# Substitutions in a nanobody against a Planococcaceae rRNA methyltransferase

Target, an rRNA methyltransferase sequence from Planococcaceae: MWVSHNGKLVHMKDASRHRYKTYIKEDVLANLKELAAAHHTEVGYLLENGVMHLLEEDALTLPKQPRCAKKEFRTTMDAALFNTLTARAKQLGVPINRLLQEAVHYIDIGTVKRKDYRYRIESLK

Starting nanobody, numbered sequentially like the target: QVQLQESGGGLVQAGGSLRLSCAASRSDSIFESMNWYRQPPGMQRELVATIRSGGSTEYADSVKGRFTISRDRARNTVYLQMNSLKPEDTGVYYCNAEGFDLSKGSYESYWGQGTQVTVSS

Structure prediction before any mutation:
């Protein structure tokens, strides 16, 4: 996280972000990277956006997933959001990774964070 | 591939109301907009209403104040509430979705089969 301190931008360890890994269909991950580039965002922000909307659902239908090649992907999301996701997965009796994979269907591209979001906020202060 | 299914059309008297629904099948598509078009008899298809990702809406001048587009994300469904209907609103109403297909890696346009709306005098 970049913060202003005595008029300088400094990088602080961002305890508000939780590191995690997930497993995504290889072609879907490649296409998420293309979508992220097109919208000046990151795959991690796309997934975070999807998780936020998934967690707004009172009832989730989790269809069976076909077997497919999956690729490990490491990223971060808001720590409070990740805690809520973990609690929801426990409530539903499913692995966290199943909800992370489901979150792809809940991405709202019009509200996703952009890469330059932090710099614009810091500039206005 | 996304499949769109319209419903809610029918015959209604002028001044009446109808609510159209468009259910989208579950898919690997991320929609940037969902739209209602209509095709009056003997005329070209015209855009009626748009709802974008993020929730902003736009309407054709001929329907502003009478029609409302809305979305139920949980049901993957877009609605068109049509109030104060006029005979000029008669036509086939089509649902359209524009989005990025994560399986294909490309932007795609999807169309429903249409539902007939007939407004009698």
């Amino acid at each position: 996280m970049w913060v202003s301190h005595n008029g300088k931008l400094v990088h602080m360890k961002d305890a508000s972000r939780h590191r995690y890994k997930t497993y995504i269909k290889e072609d879907v991950l490649a296409n998420l990277k293309e979508l992220a580039a097109a919208h000046h965002t990151e795959v991690g922000y796309l997934l975070e956006n999807g998780v936020m909307h998934l967690l707004e659902e009172d009832a989730l239908t989790l269809p069976k997933q076909p077997r497919c090649a999956k690729k490990e992907f490491r990223t971060t999301m808001d720590a409070a959001l990740f805690n809520t996701l973990t609690a929801r997965a426990k409530q539903l009796g499913v692995p966290i990774n199943r909800l992370l994979q489901e979150a792809v269907h809940y991405i709202d591209i019009g509200t996703v964070k952009r890469k330059d979001y932090r710099y614009r906020i810091e500039s206005l202060k | 591939q996304v499949q769109l299914q319209e419903s809610g059309g029918g015959l209604v008297q002028a001044g009446g109301s109808l609510r159209l629904s468009c259910a989208a099948s579950r898919s690997d598509s991320i929609f940037e907009s969902m739209n209602w078009y209509r095709q009056p008899p003997g005329m070209q298809r015209e855009l009626v209403a748009t709802i974008r990702s993020g929730g902003s809406t736009e309407y054709a001048d001929s329907v502003k104040g009478r029609f409302t587009i809305s979305r139920d994300r949980a049901r993957n469904t877009v609605y068109l509430q049509m109030n104060s209907l006029k005979p000029e609103d008669t036509g086939v109403y089509y649902c359209n979705a524009e989005g990025f297909d994560l399986s294909k890696g490309s932007y795609e346009s999807y169309w429903g089969q249409g539902t007939q709306v007939t407004v009698s005098s």

All structures and binding effects described here are computational predictions, not experimental observations.

## Phe31Pro and Ser53Tyr

In the nanobody's CDR1, Phe31 grazes target Ile109; in CDR2, Ser53 hydrogen-bonds to target Asp108 and the backbone of Ile109 and Gly110. The substitutions are predicted to diminish binding. Tyr53 shifts toward target His53 and Tyr106, giving up serine's bonds, and binder Arg26 loses its bond to target His105. The ring may be too large for the original site.

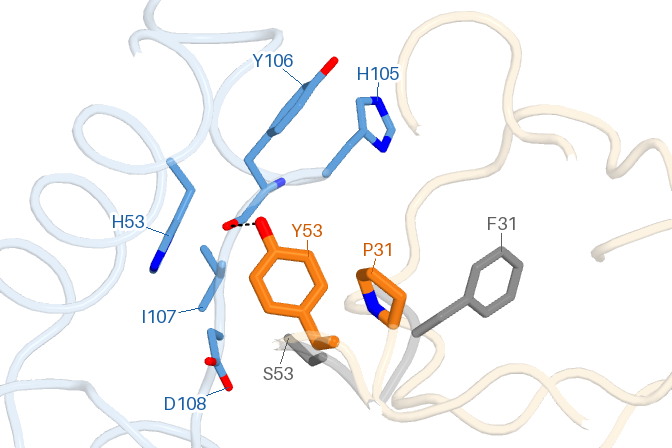
Ser53Tyr and Phe31Pro near target His53 and His105 to Asp108, with the old binder overlaid on the new pose (old side chains gray, new orange, target blue). Each close-up shows one of several predicted models, with close polar atoms joined by dashes; the description keeps to bonds found in a majority of the models.

## Ser53Lys and Gly105Asp

Ser53 is replaced together with CDR3 Gly105, which skims target Asn31 and Glu34. The calculation strongly disfavors this variant and finds no reliable placement. Lysine may crowd the target loop, while aspartate could repel Glu34.

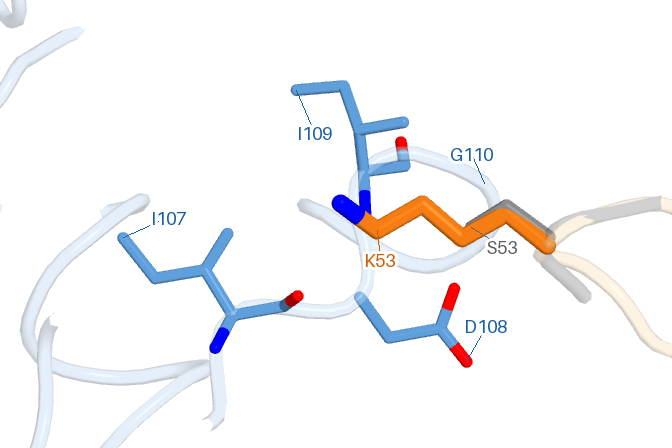
Ser53Lys, overlaid on the earlier pose, beside target Ile107 to Gly110.

## Ile30Phe, Ser53Phe and Leu102Thr

Besides Ser53, this variant alters Ile30, which rests against target Ile107 and Ile109, and CDR3 Leu102, which contacts target Asn31 and Leu32. The modelled interaction gets much weaker. Its geometry is uncertain, and any of the three substitutions could be responsible.

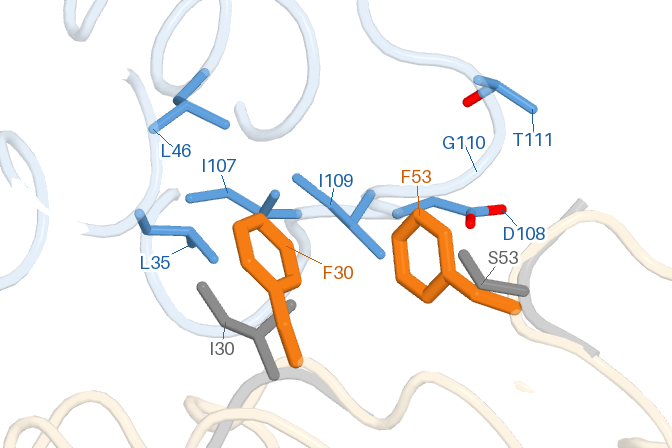
Ile30Phe and Ser53Phe, overlaid on the earlier pose, near target Leu35 and Ile107 to Thr111.

## Ile30Val and Met34Arg

Ile30 adjoins the two target isoleucines, whereas Met34 has no consistent partner. The pair is predicted to boost binding and becomes the baseline. Val30 retains both contacts and adds target Leu35, suggesting that a compact side chain suits this hydrophobic patch. Arg34 makes no steady contact, but an indirect contribution remains possible.

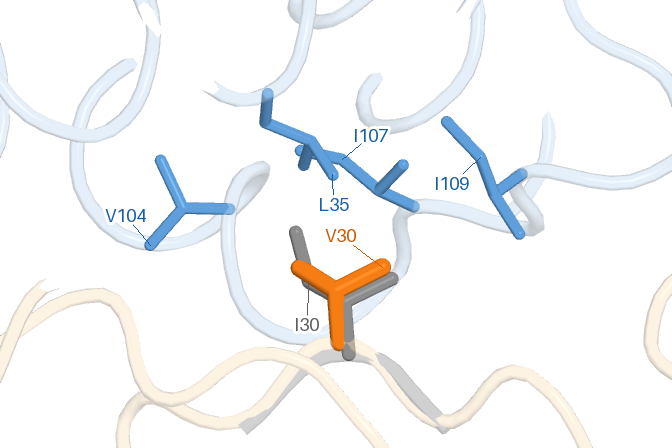
Ile30Val among target Leu35, Val104, Ile107 and Ile109.

## Asp28Leu, Phe31Tyr and Phe100Tyr

Asp28 brushes target Val28 and His105, Phe31 grazes target Ile109, and CDR3 Phe100 lies against target Asn31, Glu34 and Leu35. Together the substitutions are predicted to destabilize the complex severely. No dependable arrangement emerges, so contacts cannot identify the cause.

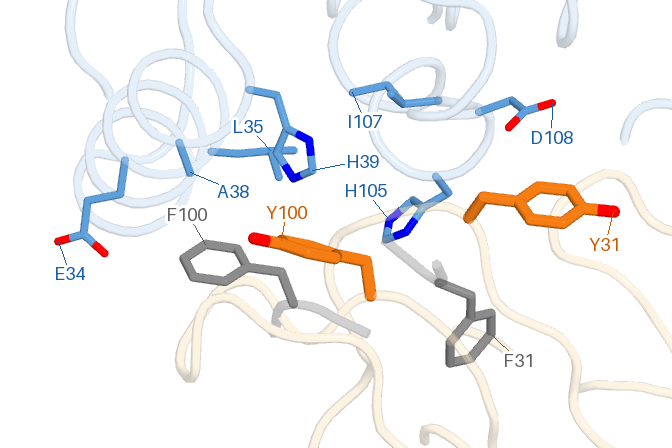
Phe100Tyr and Phe31Tyr near target Leu35, His39 and Ile107.

## Asp28Leu, Ser29Val and Gly99Ala

Of these residues, only Asp28 reaches the target, lightly, at Val28 and His105. The calculation favors the variant, which becomes the baseline. Leu28 settles against His105, and framework Ala74 gains contact with target Glu57. Leucine plausibly covers the histidine ring better than a carboxylate does, although Val29 and Ala99, both without steady contacts, could help by shaping their loops.

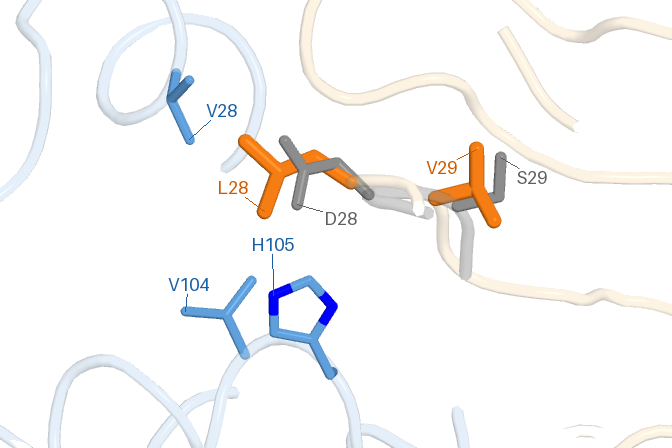
Asp28Leu and Ser29Val near target Val28, Val104 and His105.

## Leu28Arg, Leu102Gln and Lys104Gln

Leu28 covers target His105, Leu102 meets target Asn31 and Leu32, and Lys104 just reaches Asn31. Predicted binding diminishes sharply, leaving no trustworthy pose. Making both leucines polar probably sacrifices hydrophobic contact.

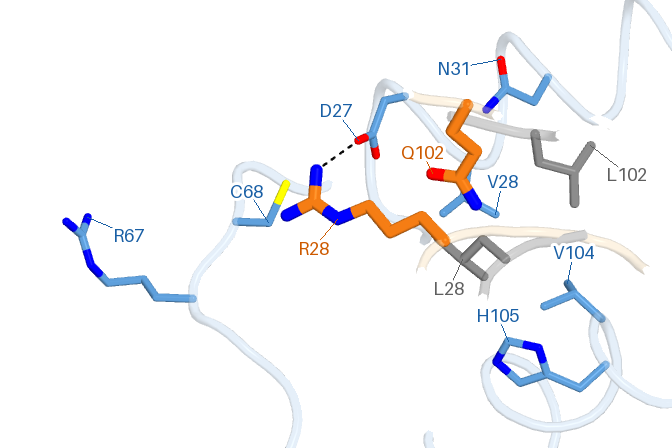
Leu102Gln and Leu28Arg near target Val28, Asn31 and His105.

## Ser56Thr and Phe100Tyr

Ser56 has no regular partner, while Phe100 leans on target Asn31 and Leu35. The modelled interaction is essentially unchanged, and the baseline stays. Tyr100 preserves the ring contacts and hydrogen-bonds to the Asn31 backbone. Since Asp28Leu also appears tolerated, Phe31Tyr becomes the likeliest source of the earlier triple variant's predicted loss.

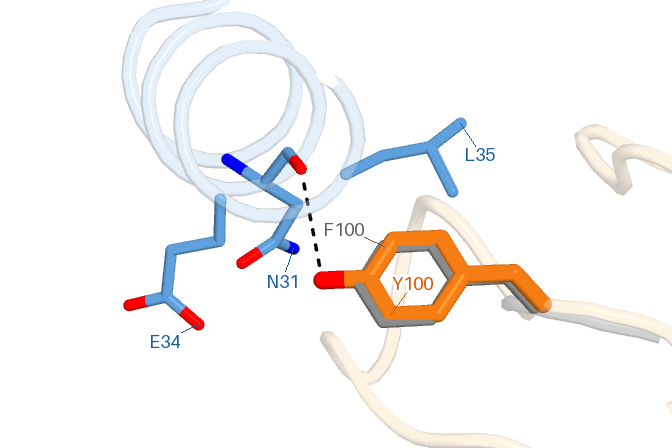
Phe100Tyr beside target Asn31, Glu34 and Leu35.

## Leu28Trp, Gly54Phe and Phe100Tyr

Leu28 touches target His105, the backbone of CDR2 Gly54 bonds to target Asp108, and Phe100 meets target Asn31 and Leu35. This combination is heavily disfavored by the calculation. Trp28 adds target Val28 and Val104, and Phe54 adds target Gly110, but binder Arg26 loses its His105 bond and binder Val30 leaves target Ile109. The added bulk may displace CDR1.

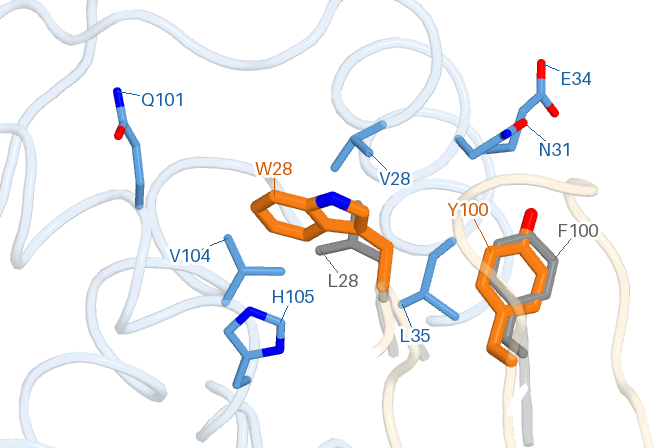
Leu28Trp and Phe100Tyr near target Val28, Asn31, Leu35 and His105.

## Ser103Arg and Tyr107Asn

Both CDR3 residues make glancing contacts, Ser103 with target Asp27 and Asn31, and Tyr107 with target Leu35, Ala38 and His39. Predicted binding holds about level, so neither substitution is retained. Arg103 bonds to Asn31 through its backbone and Asn107 disengages, suggesting that these side chains are peripheral.

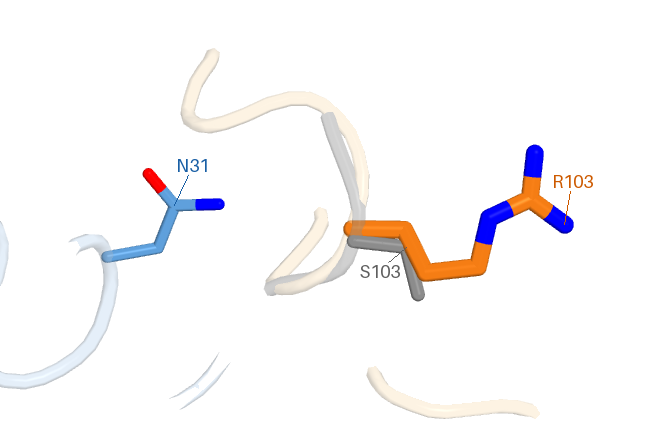
Ser103Arg beside target Asn31.

## Gly54Val and Leu102Thr

Gly54 and Leu102 form backbone hydrogen bonds to target Asp108 and Asn31, respectively, and Leu102 also touches target Leu32. The modelled interaction becomes far weaker, with no well-defined pose. Branching near the backbone may disturb those bonds, and threonine offers less hydrophobic surface than leucine.

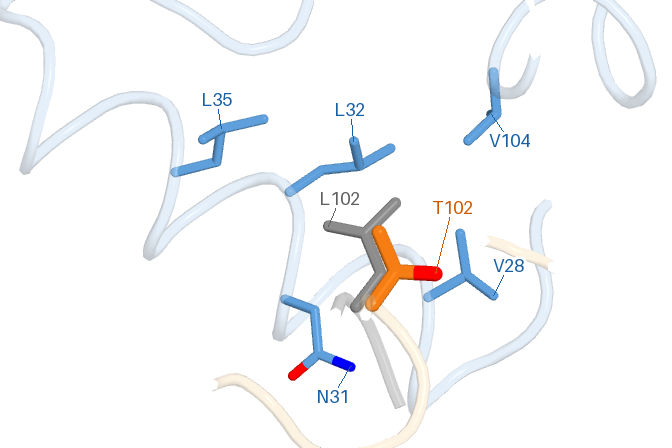
Leu102Thr near target Val28, Asn31, Leu32 and Leu35.

## Ser53Lys and Tyr107Gln

In this baseline, Ser53 touches target Ile109 and bonds to the Gly110 backbone; Tyr107 skims the target helix around His39. A large destabilization is predicted. Lys53 lies along Ile109 and Gly110 without the hydrogen bond, and Gln107 disengages. Because losing Tyr107 was tolerated in the preceding variant, lysine is the likelier cause, despite the acidic target Asp108 nearby.

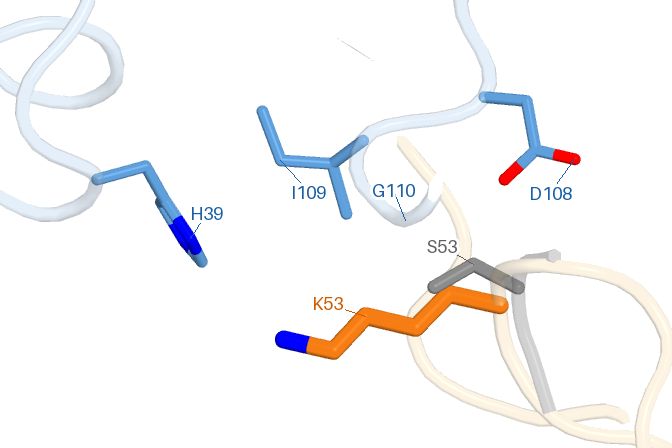
Ser53Lys beside target Asp108, Ile109 and Gly110.

## Gly54Leu and Gly105Arg

Gly54 bonds to target Asp108, and Gly105 sits lightly against target Asn31 and Glu34. Replacing both is predicted to diminish binding greatly, and the nanobody cannot be placed with confidence. Either site may need glycine's small size or backbone freedom.

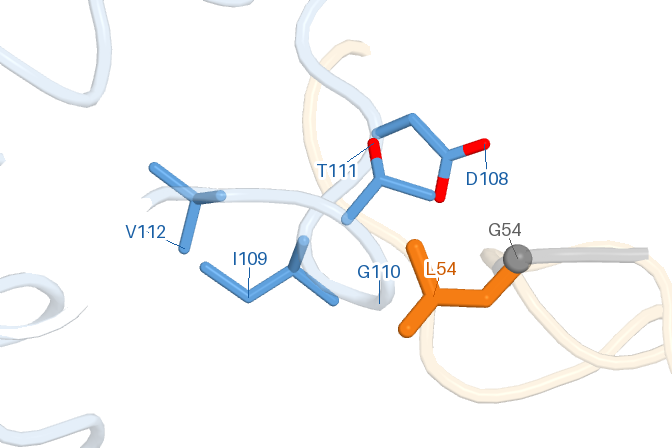
Gly54Leu, overlaid on the earlier pose, near target Asp108 to Val112.

## Phe100Ile, Leu102Ala and Gly105Leu

All three CDR3 residues face the target helix around Asn31, with Phe100 reaching Leu35 and Leu102 reaching Leu32. The calculation weighs heavily against the variant and leaves its position unresolved. Shrinking the two hydrophobic side chains probably uncovers the helix, though losing glycine may also matter.

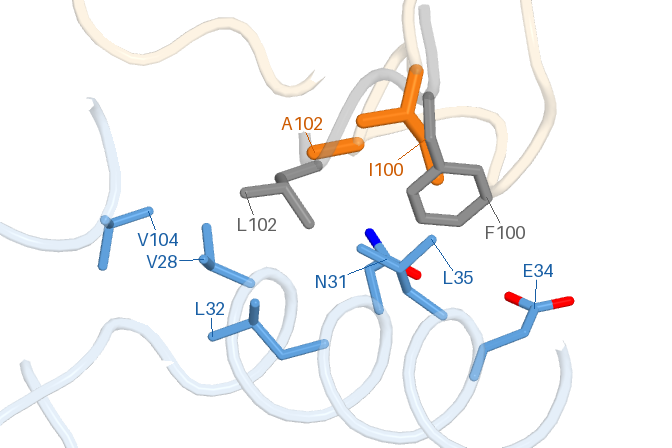
Leu102Ala and Phe100Ile, overlaid on the earlier pose, near target Asn31, Leu32 and Leu35.

## Arg26Ser and Val30Ile

CDR1 Arg26 forms a salt bridge with target Glu102, bonds to target His105 and rests on target Pro63, despite the like charge of target Arg98 nearby. Val30 contacts target Leu35, Ile107 and Ile109. The modelled interaction weakens greatly. Ile30 keeps valine's partners, but Ser26 only grazes His105, and binder Leu28 leaves that ring. Losing arginine is therefore the more apparent explanation.

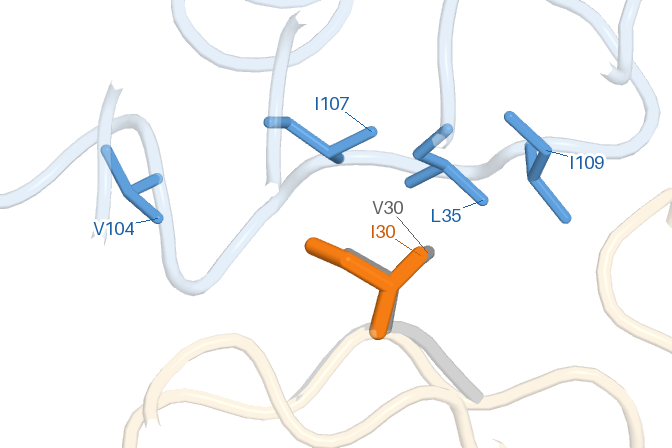
Val30Ile among target Leu35, Val104, Ile107 and Ile109.

## Gly54Ser and Ser103Tyr

Gly54 supplies its backbone bond to target Asp108, while Ser103 brushes target Asp27 and Asn31. The pair is disfavored by the calculation. Tyr103 gains target Val28 and a backbone bond to Asn31, but Ser54 loses Asp108. Even a small side chain seems unwelcome at position 54.

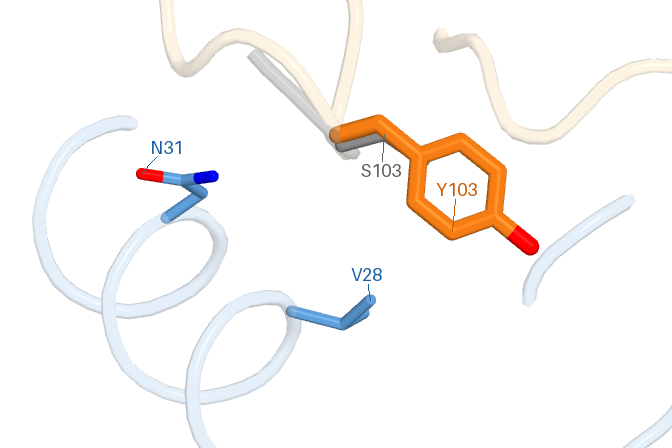
Ser103Tyr beside target Val28 and Asn31.

## Arg26Leu and Ser27Val

Arg26 engages target Pro63, Glu102 and His105, and the Ser27 backbone also bonds to His105. These substitutions are predicted to destabilize the complex. Leu26 keeps only a faint His105 contact, while Val27 and binder Leu28 let go of it. The loop appears to depend on its polar anchoring.

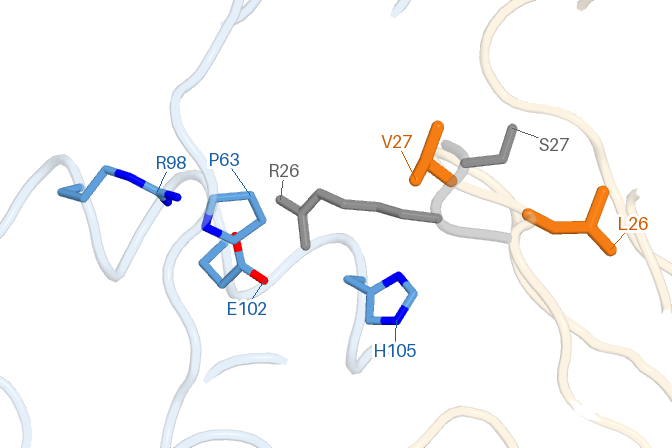
Arg26Leu and Ser27Val near target Pro63, Arg98, Glu102 and His105.

## Arg26Leu and Gly54Gln

Here the residues replaced are those bonded to target Glu102 and His105 (Arg26) and target Asp108 (Gly54). Predicted binding falls steeply. Leu26 still covers Pro63 and His105 but cannot form arginine's bonds. Gln54 meets target Gly110 instead of Asp108, and framework Arg71 loses its Asp108 salt bridge. Nonpolar contact evidently compensates poorly for these losses.

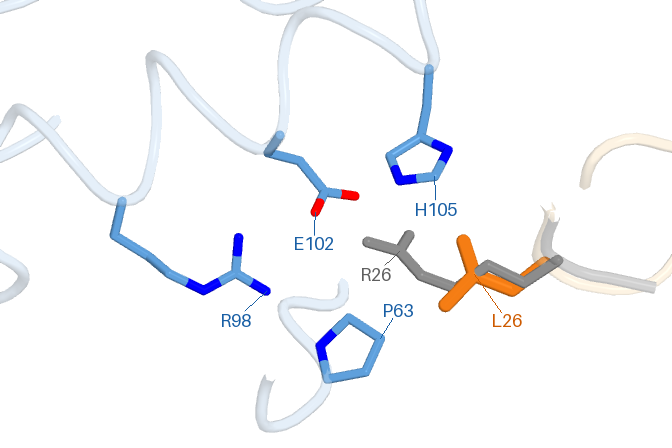
Arg26Leu near target Pro63, Arg98, Glu102 and His105.

## What the predictions favor

The best design is the last baseline, carrying Asp28Leu, Ser29Val, Ile30Val, Met34Arg and Gly99Ala. Its modelled interface is confident, and its predicted binding is much stronger than the starting nanobody's.

Final sequence: QVQLQESGGGLVQAGGSLRLSCAASRSLVVFESRNWYRQPPGMQRELVATIRSGGSTEYADSVKGRFTISRDRARNTVYLQMNSLKPEDTGVYYCNAEAFDLSKGSYESYWGQGTQVTVSS

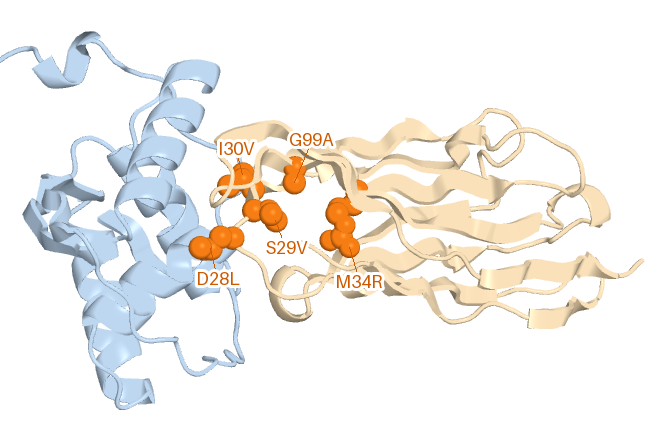
The final complex, with the target pale blue, the binder pale orange and substituted side chains as orange spheres.

In CDR1, the predictions favor Arg26 for target Glu102 and His105, supported by the Ser27 backbone and a medium-sized hydrophobic Leu28. A compact aliphatic Val30 suits the patch formed by target Leu35, Ile107 and Ile109.

The target loop from Asp108 to Gly110 appears to want a close approach, with small, polar Ser53, glycine at 54, and framework Arg71 and Arg73 pairing with Asp108. The target helix around Asn31 is best matched by an aromatic residue at 100 and leucine at 102, while binder positions 103 and 107 seem more permissive.

The calculations discourage removing Arg26, enlarging residues 53 or 54, making Leu102 smaller or polar, and replacing Phe31 or Gly105. Because substitutions were always combined, these preferences remain inferences, but added contacts repeatedly bring no predicted benefit when existing hydrogen bonds and salt bridges are lost.